Designing a minibinder against an AMED_5909 family protein

The target was an AMED_5909 family protein from Actinokineospora, or possibly one domain of it. Its site was largely helical, mixing aromatic side chains with charged ones.

Target sequence: MKKVKEPRTLAEAHELLSPLCPGQDRPLAERLAFYRRSVQVYERIAEIDRAHHHEALYWVGRERAKAEEIEGRIRQQREVSGRVDSAG

The starting binder, 89 residues long: EEEEEEEEEEEEELEAIRRLLAAFVQRAFDGGELDKEALEAFLRAFAEESEEKREIARELLKAVRKFSSEEEMIEAVERVLARFRRRRR

Predicted complex (target, then binder):
């Protein structure tokens, strides 16, 4: 399961991440963890795969937006459940 | 008789490609709707790796224009790769 090397090109990042993407029916925390790792992977690719710098940044933005959306959903669920003790 | 090894390597390579493309199609439907921009961006990177992958990407881009469901896109991947399976000889 964890036998893949760190990707060094955009194509390798796609090969690493695509089989790991959880489905929509998976818990939000699991999906968030995937998208956060995806951002880190594409950020590194943007630094080292010069031929695909612009494309890697597109993926950074896309994966970051998905992570932020999921973070918002998790926060909304916590507010519905009445978790407000962190404020006080 | 010595042709069997070459055929097995071709099948293994095409199977790896099929798995990758199927996994990415699933990823492109993560929001419940096809993210065409993401799939096209992926296919551009995939196409740069070889001439064969470029041809595969070109055919799959046509399918993206026709289909909106994950199942239809997975079928398109399998159909396209079956064609290239015969053409690799």

The binder met the site with its first two helices and the loop between them. Each trial made swaps in the parent sequence, the best design so far, and was compared with it. Every structure and binding effect described here was predicted by computer, not measured.

Trial 1. We began with Ala38Met/Glu49Ile in the second helix. Ala38 lay against target Trp59 and Arg62, its backbone hydrogen-bonded to Tyr58, while Glu49 touched target Ala11. The pair scored far below the parent sequence. No reliable binding arrangement emerged, and either swap could have been responsible.

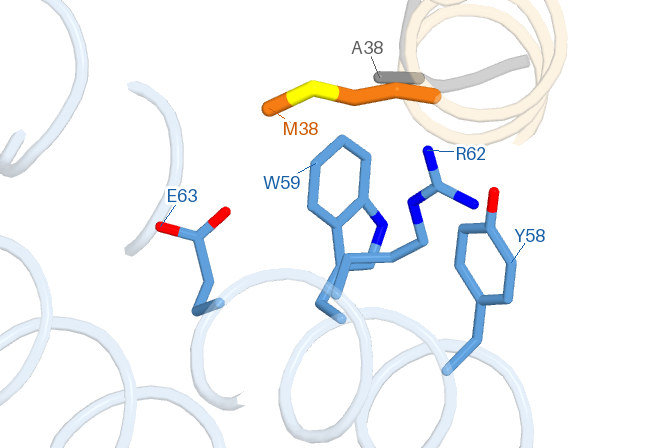
Ala38Met near target Tyr58, Trp59 and Arg62, with the old side chain gray, the new one orange and target residues blue, as in all close-ups. Only one of the repeated predictions is pictured each time, with dashes for its possible hydrogen bonds; some don't hold up in repeat predictions, and the text doesn't count them.

Trial 2. Next came Ala38Met alone, replacing the same methyl group beside target Trp59 and Arg62. It too ranked far lower, without a dependable placement. In this background, the longer side chain may have been hard to accommodate.

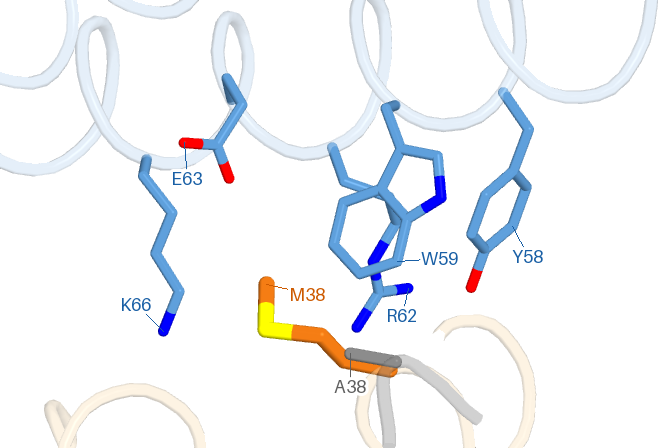
Ala38Met with target Tyr58, Trp59, Arg62, Glu63 and Lys66.

Trial 3. Leu20Ala/Phe42Ile changed a hydrophobic residue on each helix. Leu20 had rested on target Glu15, and Phe42 on target His14. The variant came out far behind in the prediction and could not be placed with confidence. Both swaps removed nonpolar surface, so lost packing was a plausible cause.

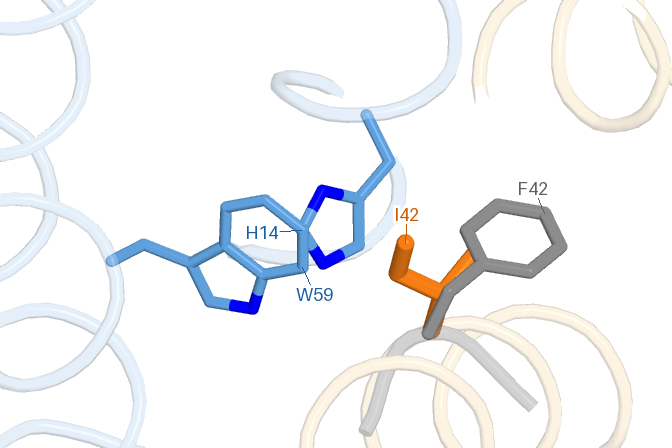
Phe42Ile beside target His14 and Trp59.

Trial 4. Asp30Tyr/Glu48Asn replaced two acids. In the loop, Asp30 formed salt bridges with target Arg31 and Lys66 and a hydrogen bond with Tyr35; on the second helix, Glu48 hydrogen-bonded to target His52. The combination was predicted to be severely damaging. Its position on the target was uncertain, though losing the acid facing that basic patch may have contributed.

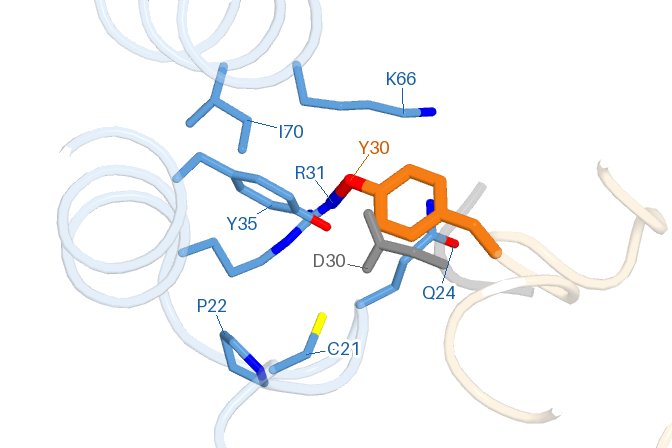
Asp30Tyr among target Gln24, Arg31, Tyr35 and Lys66.

Trial 5. Glu49His changed only the glutamate that touched target Ala11. It scored far below the parent sequence. No trustworthy complex was found, and that modest original contact did not explain so large a drop.

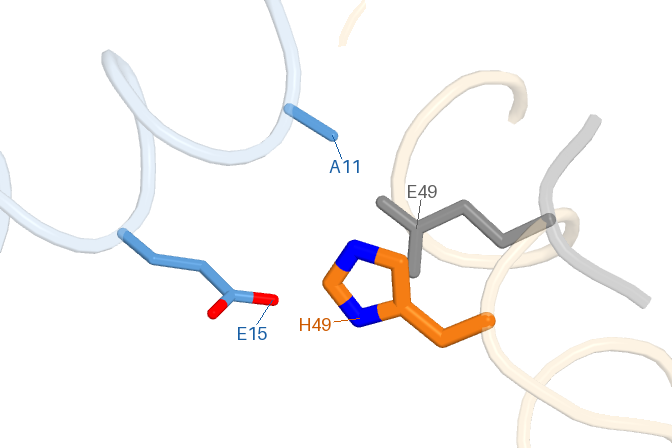
Glu49His near target Ala11 and Glu15.

Trial 6. Ala38Met/Lys53Arg combined the swap beside target Trp59 and Arg62 with one in the third helix, where Lys53 had no lasting target contact. This pair came out ahead in the prediction and became the parent sequence. Arg53 formed a salt bridge with target Glu15, and Met38 kept the alanine's contacts. Binder Phe24 gained packing on target His14, and Phe42 on Trp59, although binder Arg27 lost hydrogen bonds to target Ser18 and Tyr42. Since methionine alone had fared badly, arginine evidently made the difference, perhaps by anchoring this edge of the interface. Whether Met38 added anything remained unknown.

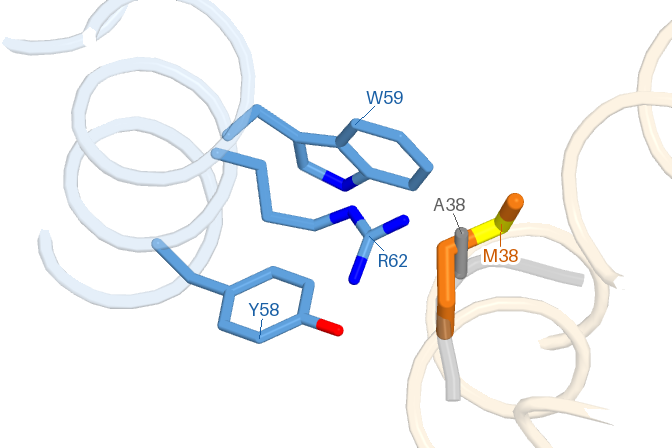
Ala38Met against target Tyr58, Trp59 and Arg62.

Trial 7. In Leu20Ala/Glu37Ser, the leucine had packed against target Glu15, while the glutamate, on the second helix, only grazed target Tyr58. The variant ranked far lower, with no credible placement. Leu20Ala had now appeared in two large drops, suggesting that the leucine's bulk mattered, but it was never tested alone.

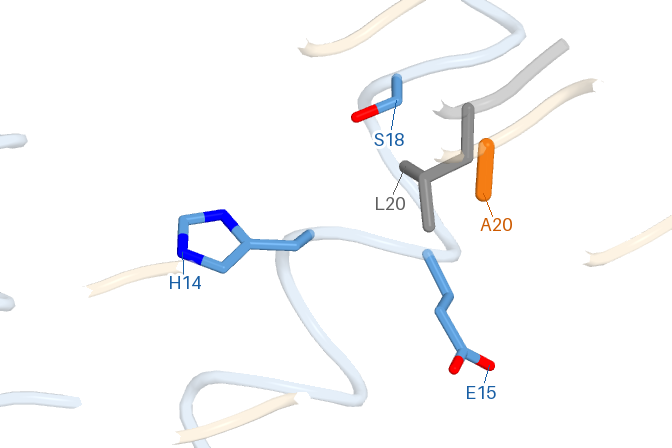
Leu20Ala near target His14, Glu15 and Ser18.

Trial 8. Asp30Ala/Gly31Asp moved the loop's acid along by one position. In the current parent sequence, Asp30 hydrogen-bonded to target Gln24, and Gly31 had no steady partner. The move was predicted to be advantageous, and both swaps were carried forward. Asp31 formed salt bridges with target Arg31 and Lys66, while Ala30 made a backbone-to-backbone hydrogen bond with target Gln24. The binder shifted, gaining first-helix contacts with target Glu15, Ser18 and Pro19 while losing some with Tyr58 and Trp59. Position 31 probably presented the acid better to the basic patch, though the swaps were not separated.

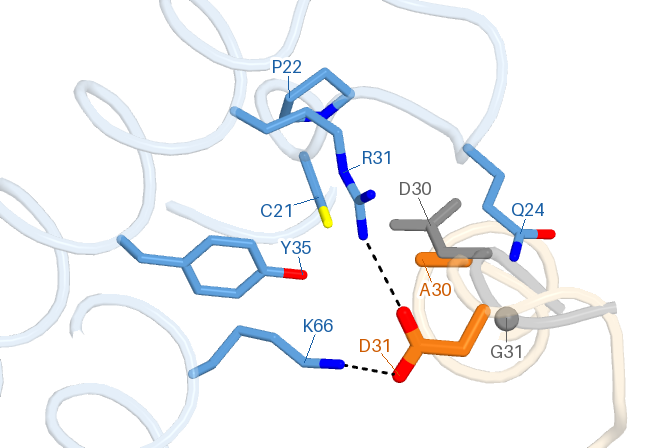
Asp30Ala/Gly31Asp near target Gln24, Arg31 and Lys66, with the earlier binder superimposed on the variant's pose.

Trial 9. Asp35Leu/Ala41Gly altered a loop aspartate paired with target Arg62 and a second-helix alanine that brushed target His14 and Trp59. The result scored far below the parent sequence. Neither new residue held a contact, and binder Phe24 and Ala30 lost their links to target Glu15 and Gln24, respectively. The missing salt bridge could have been responsible, as could glycine's tendency to loosen a helix.

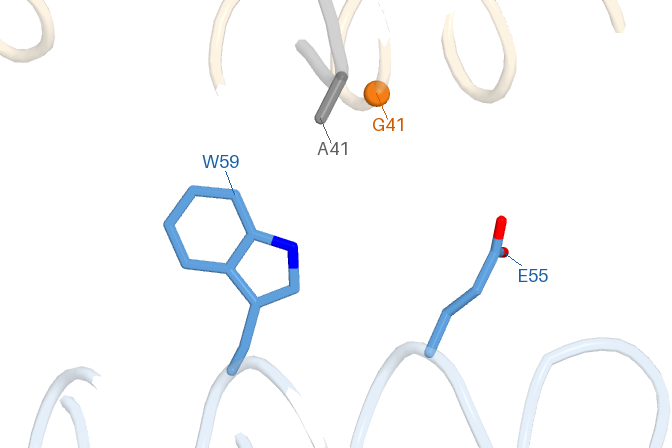
Ala41Gly near target Glu55 and Trp59.

Trial 10. Arg27Trp/Arg87Lys changed arginines in the first and fourth helices. Arg27 hydrogen-bonded to target Ser18 and Tyr42, packed on Ser18 and Cys21, and formed a salt bridge with Glu63; Arg87 had no stable contact. The pair came out far behind in the prediction. Trp27 packed against target Leu17, Ser18, Cys21 and Phe34 but made none of the polar links, and the backbone bond from binder Ala30 disappeared. Lys87 stayed out of contact. Extra packing apparently could not replace arginine's charged tip.

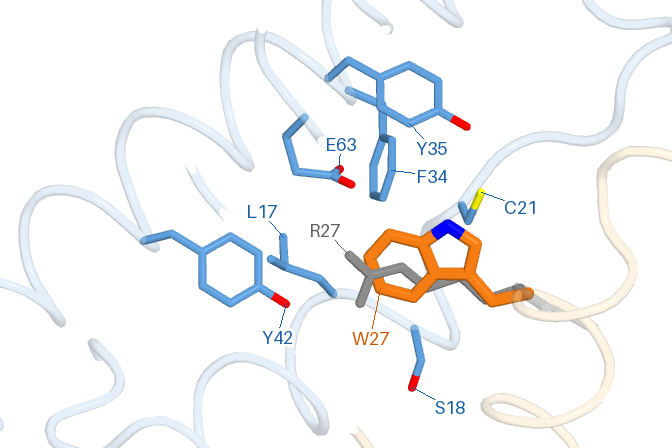
Arg27Trp among target Leu17, Ser18, Cys21, Phe34 and Glu63.

Trial 11. Arg27Leu/Glu48Gln replaced that same arginine, along with the glutamate hydrogen-bonded to target His52. It was predicted to be heavily damaging, and no convincing complex emerged. Leucine could supply neither arginine's charge nor its hydrogen bonds, a likely cause, although Gln48 might have shared the blame.

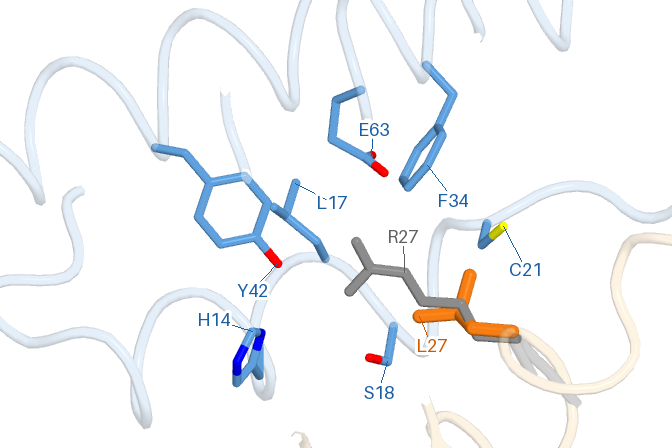
Arg27Leu near target Ser18, Tyr42 and Glu63, with the variant superimposed on the earlier design's pose.

Trial 12. Arg27His was a lone swap at the residue linking target Ser18, Tyr42 and Glu63. It ranked far lower. Histidine kept the hydrogen bond to Ser18 and the packing on Ser18 and Cys21, but lost Tyr42 and Glu63. This was the clearest sign that the position needed arginine's reach and charge.

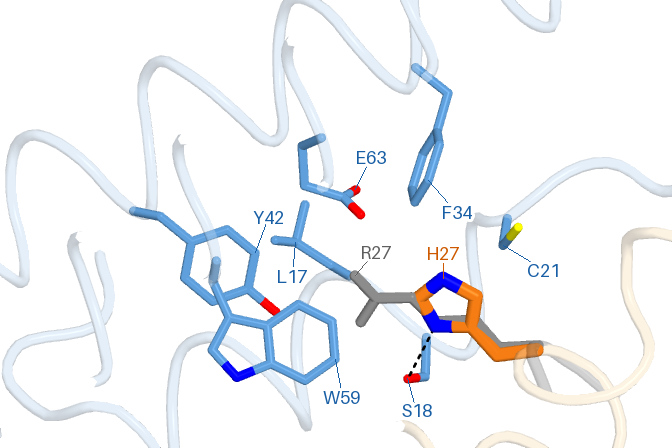
Arg27His with target Ser18, Cys21, Tyr42 and Glu63.

Trial 13. Ala45Ile/Glu48Tyr enlarged two second-helix residues, which had touched target Ala11 and hydrogen-bonded to target His52, respectively. The variant scored below the parent sequence. Ile45 spread across target Leu10, Ala11, His14, His52 and Glu55, while Tyr48 packed on His52 without the hydrogen bond. Crowding or the lost bond may have outweighed the added contact.

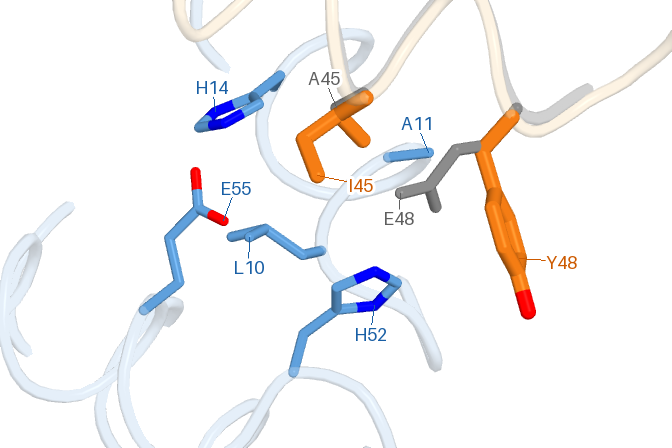
Ala45Ile/Glu48Tyr near target Leu10, Ala11, His14, His52 and Glu55.

Trial 14. Ala23Leu/Arg27Lys changed the first-helix alanine resting on target Ser18 and Pro19, and the arginine paired with target Glu63. It came out far behind in the prediction, with no reliable placement. Lysine kept the charge but lacked arginine's broad hydrogen-bonding group, and leucine may have been too bulky; either could explain the drop.

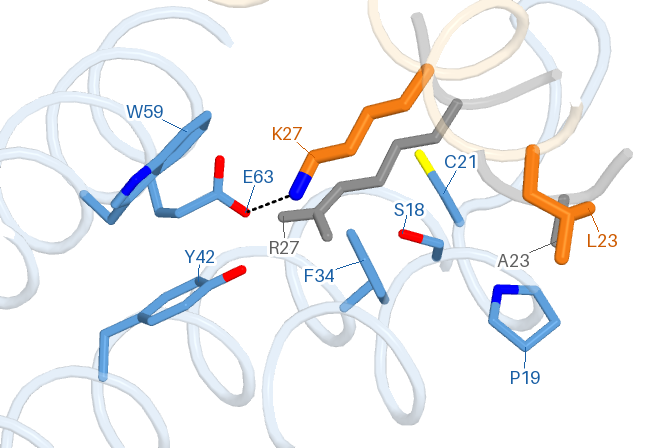
Ala23Leu/Arg27Lys near target Ser18, Pro19, Tyr42 and Glu63.

Trial 15. Met38Lys put a charge where methionine lay against target Trp59. The swap was predicted to be tolerated, ranking about level, and the parent sequence stayed unchanged. Lysine also packed on Trp59, presumably through its hydrocarbon stem, and binder Glu37 gained a salt bridge with target Arg62. Methionine itself seemed dispensable.

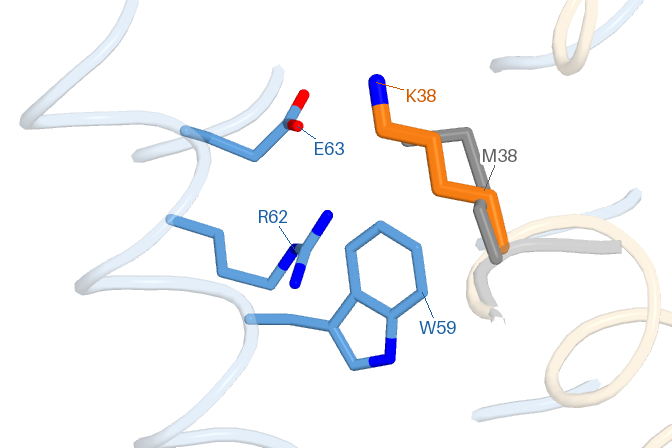
Met38Lys beside target Trp59, Arg62 and Glu63.

Trial 16. Glu1Ser changed the binder's first residue, which had no steady contact with the target. It ranked higher and joined the parent sequence. Serine made no lasting contact either, so the interface offered no explanation.

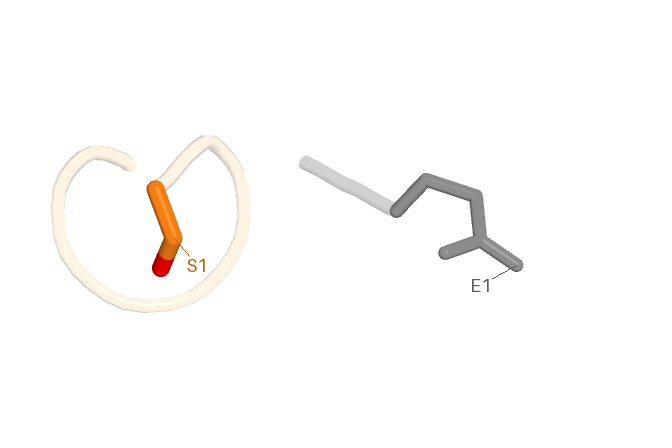
Glu1Ser, with the earlier binder superimposed on the variant's pose and no target residue near enough to draw.

Trial 17. Ala16Arg/Ala45Thr replaced a first-helix alanine with no regular partner and the alanine touching target Ala11. The pair scored about the same as the parent sequence and was not kept. Arg16 found no partner, Thr45 packed on target Leu10, Ala11 and His14, and binder Phe24 lost contact with target Glu15. Position 45 appeared to have room for modest growth, without evident benefit.

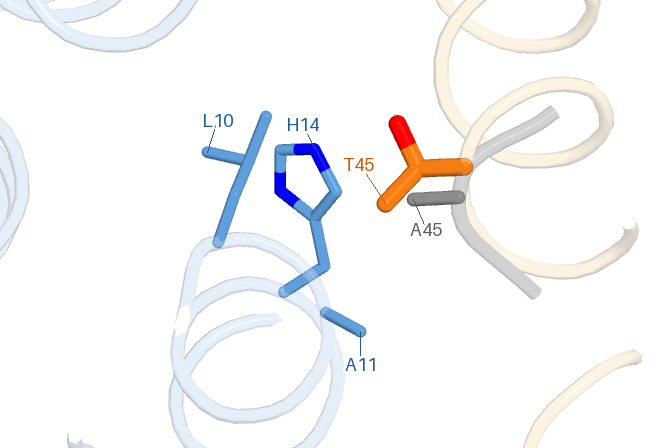
Ala45Thr against target Leu10, Ala11 and His14.

Trial 18. Ala16Arg/Ala23Asp repeated the swap at the noncontacting alanine and changed the one resting on target Ser18 and Pro19. It was predicted to be strongly damaging. Asp23 touched the same residues, and Arg16 again had no partner. Because Arg16 had been tolerated alongside Thr45, suspicion fell on aspartate, whose charge was probably costly to bury without a compensating bond.

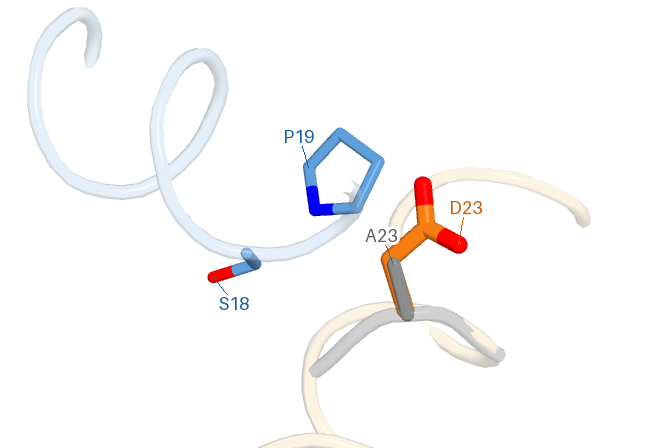
Ala23Asp beside target Ser18 and Pro19.

The best design came from trial 16 and carried Glu1Ser/Asp30Ala/Gly31Asp/Ala38Met/Lys53Arg. It ranked far higher than the start, with a confidently predicted interface.

Final sequence: SEEEEEEEEEEEELEAIRRLLAAFVQRAFADGELDKEMLEAFLRAFAEESEERREIARELLKAVRKFSSEEEMIEAVERVLARFRRRRR

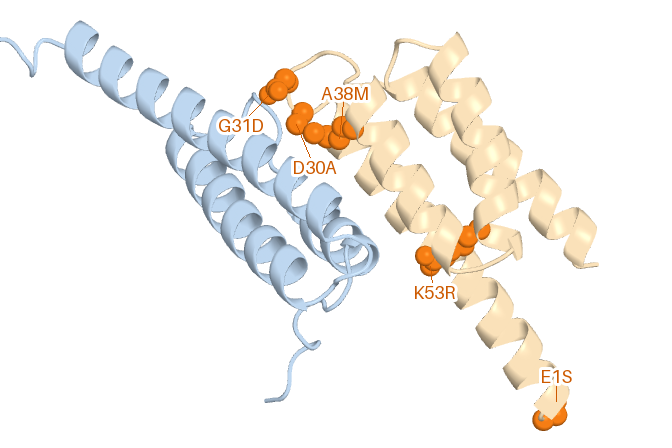
The final complex, with the target pale blue, the binder pale orange and side chains that differ from the start as orange spheres.

What did this target want? The predictions favored well-placed charges around a packed center. Binder Arg27 had the firmest support, reaching target Ser18, Tyr42 and Glu63. Arginine at binder position 53 suited target Glu15. In the loop, the favored design held Asp31 against target Arg31 and Lys66, Ala30 against the Gln24 backbone, and Asp35 against Arg62.

For packing, the predictions favored keeping binder Leu20, Phe24 and Phe42 over the surface formed by target His14, Glu15, Ser18 and Trp59, with small residues at binder positions 23, 41 and 45, though much of that evidence came from paired swaps. With Arg53 present, position 38 accepted methionine or lysine against target Trp59. Binder Glu48 and Glu49 were best left facing target His52 and Ala11.

The predictions argued against replacing Arg27, putting an acid or a bulky residue at binder position 23, trimming the large hydrophobic side chains, or giving up polar bonds merely for more packing.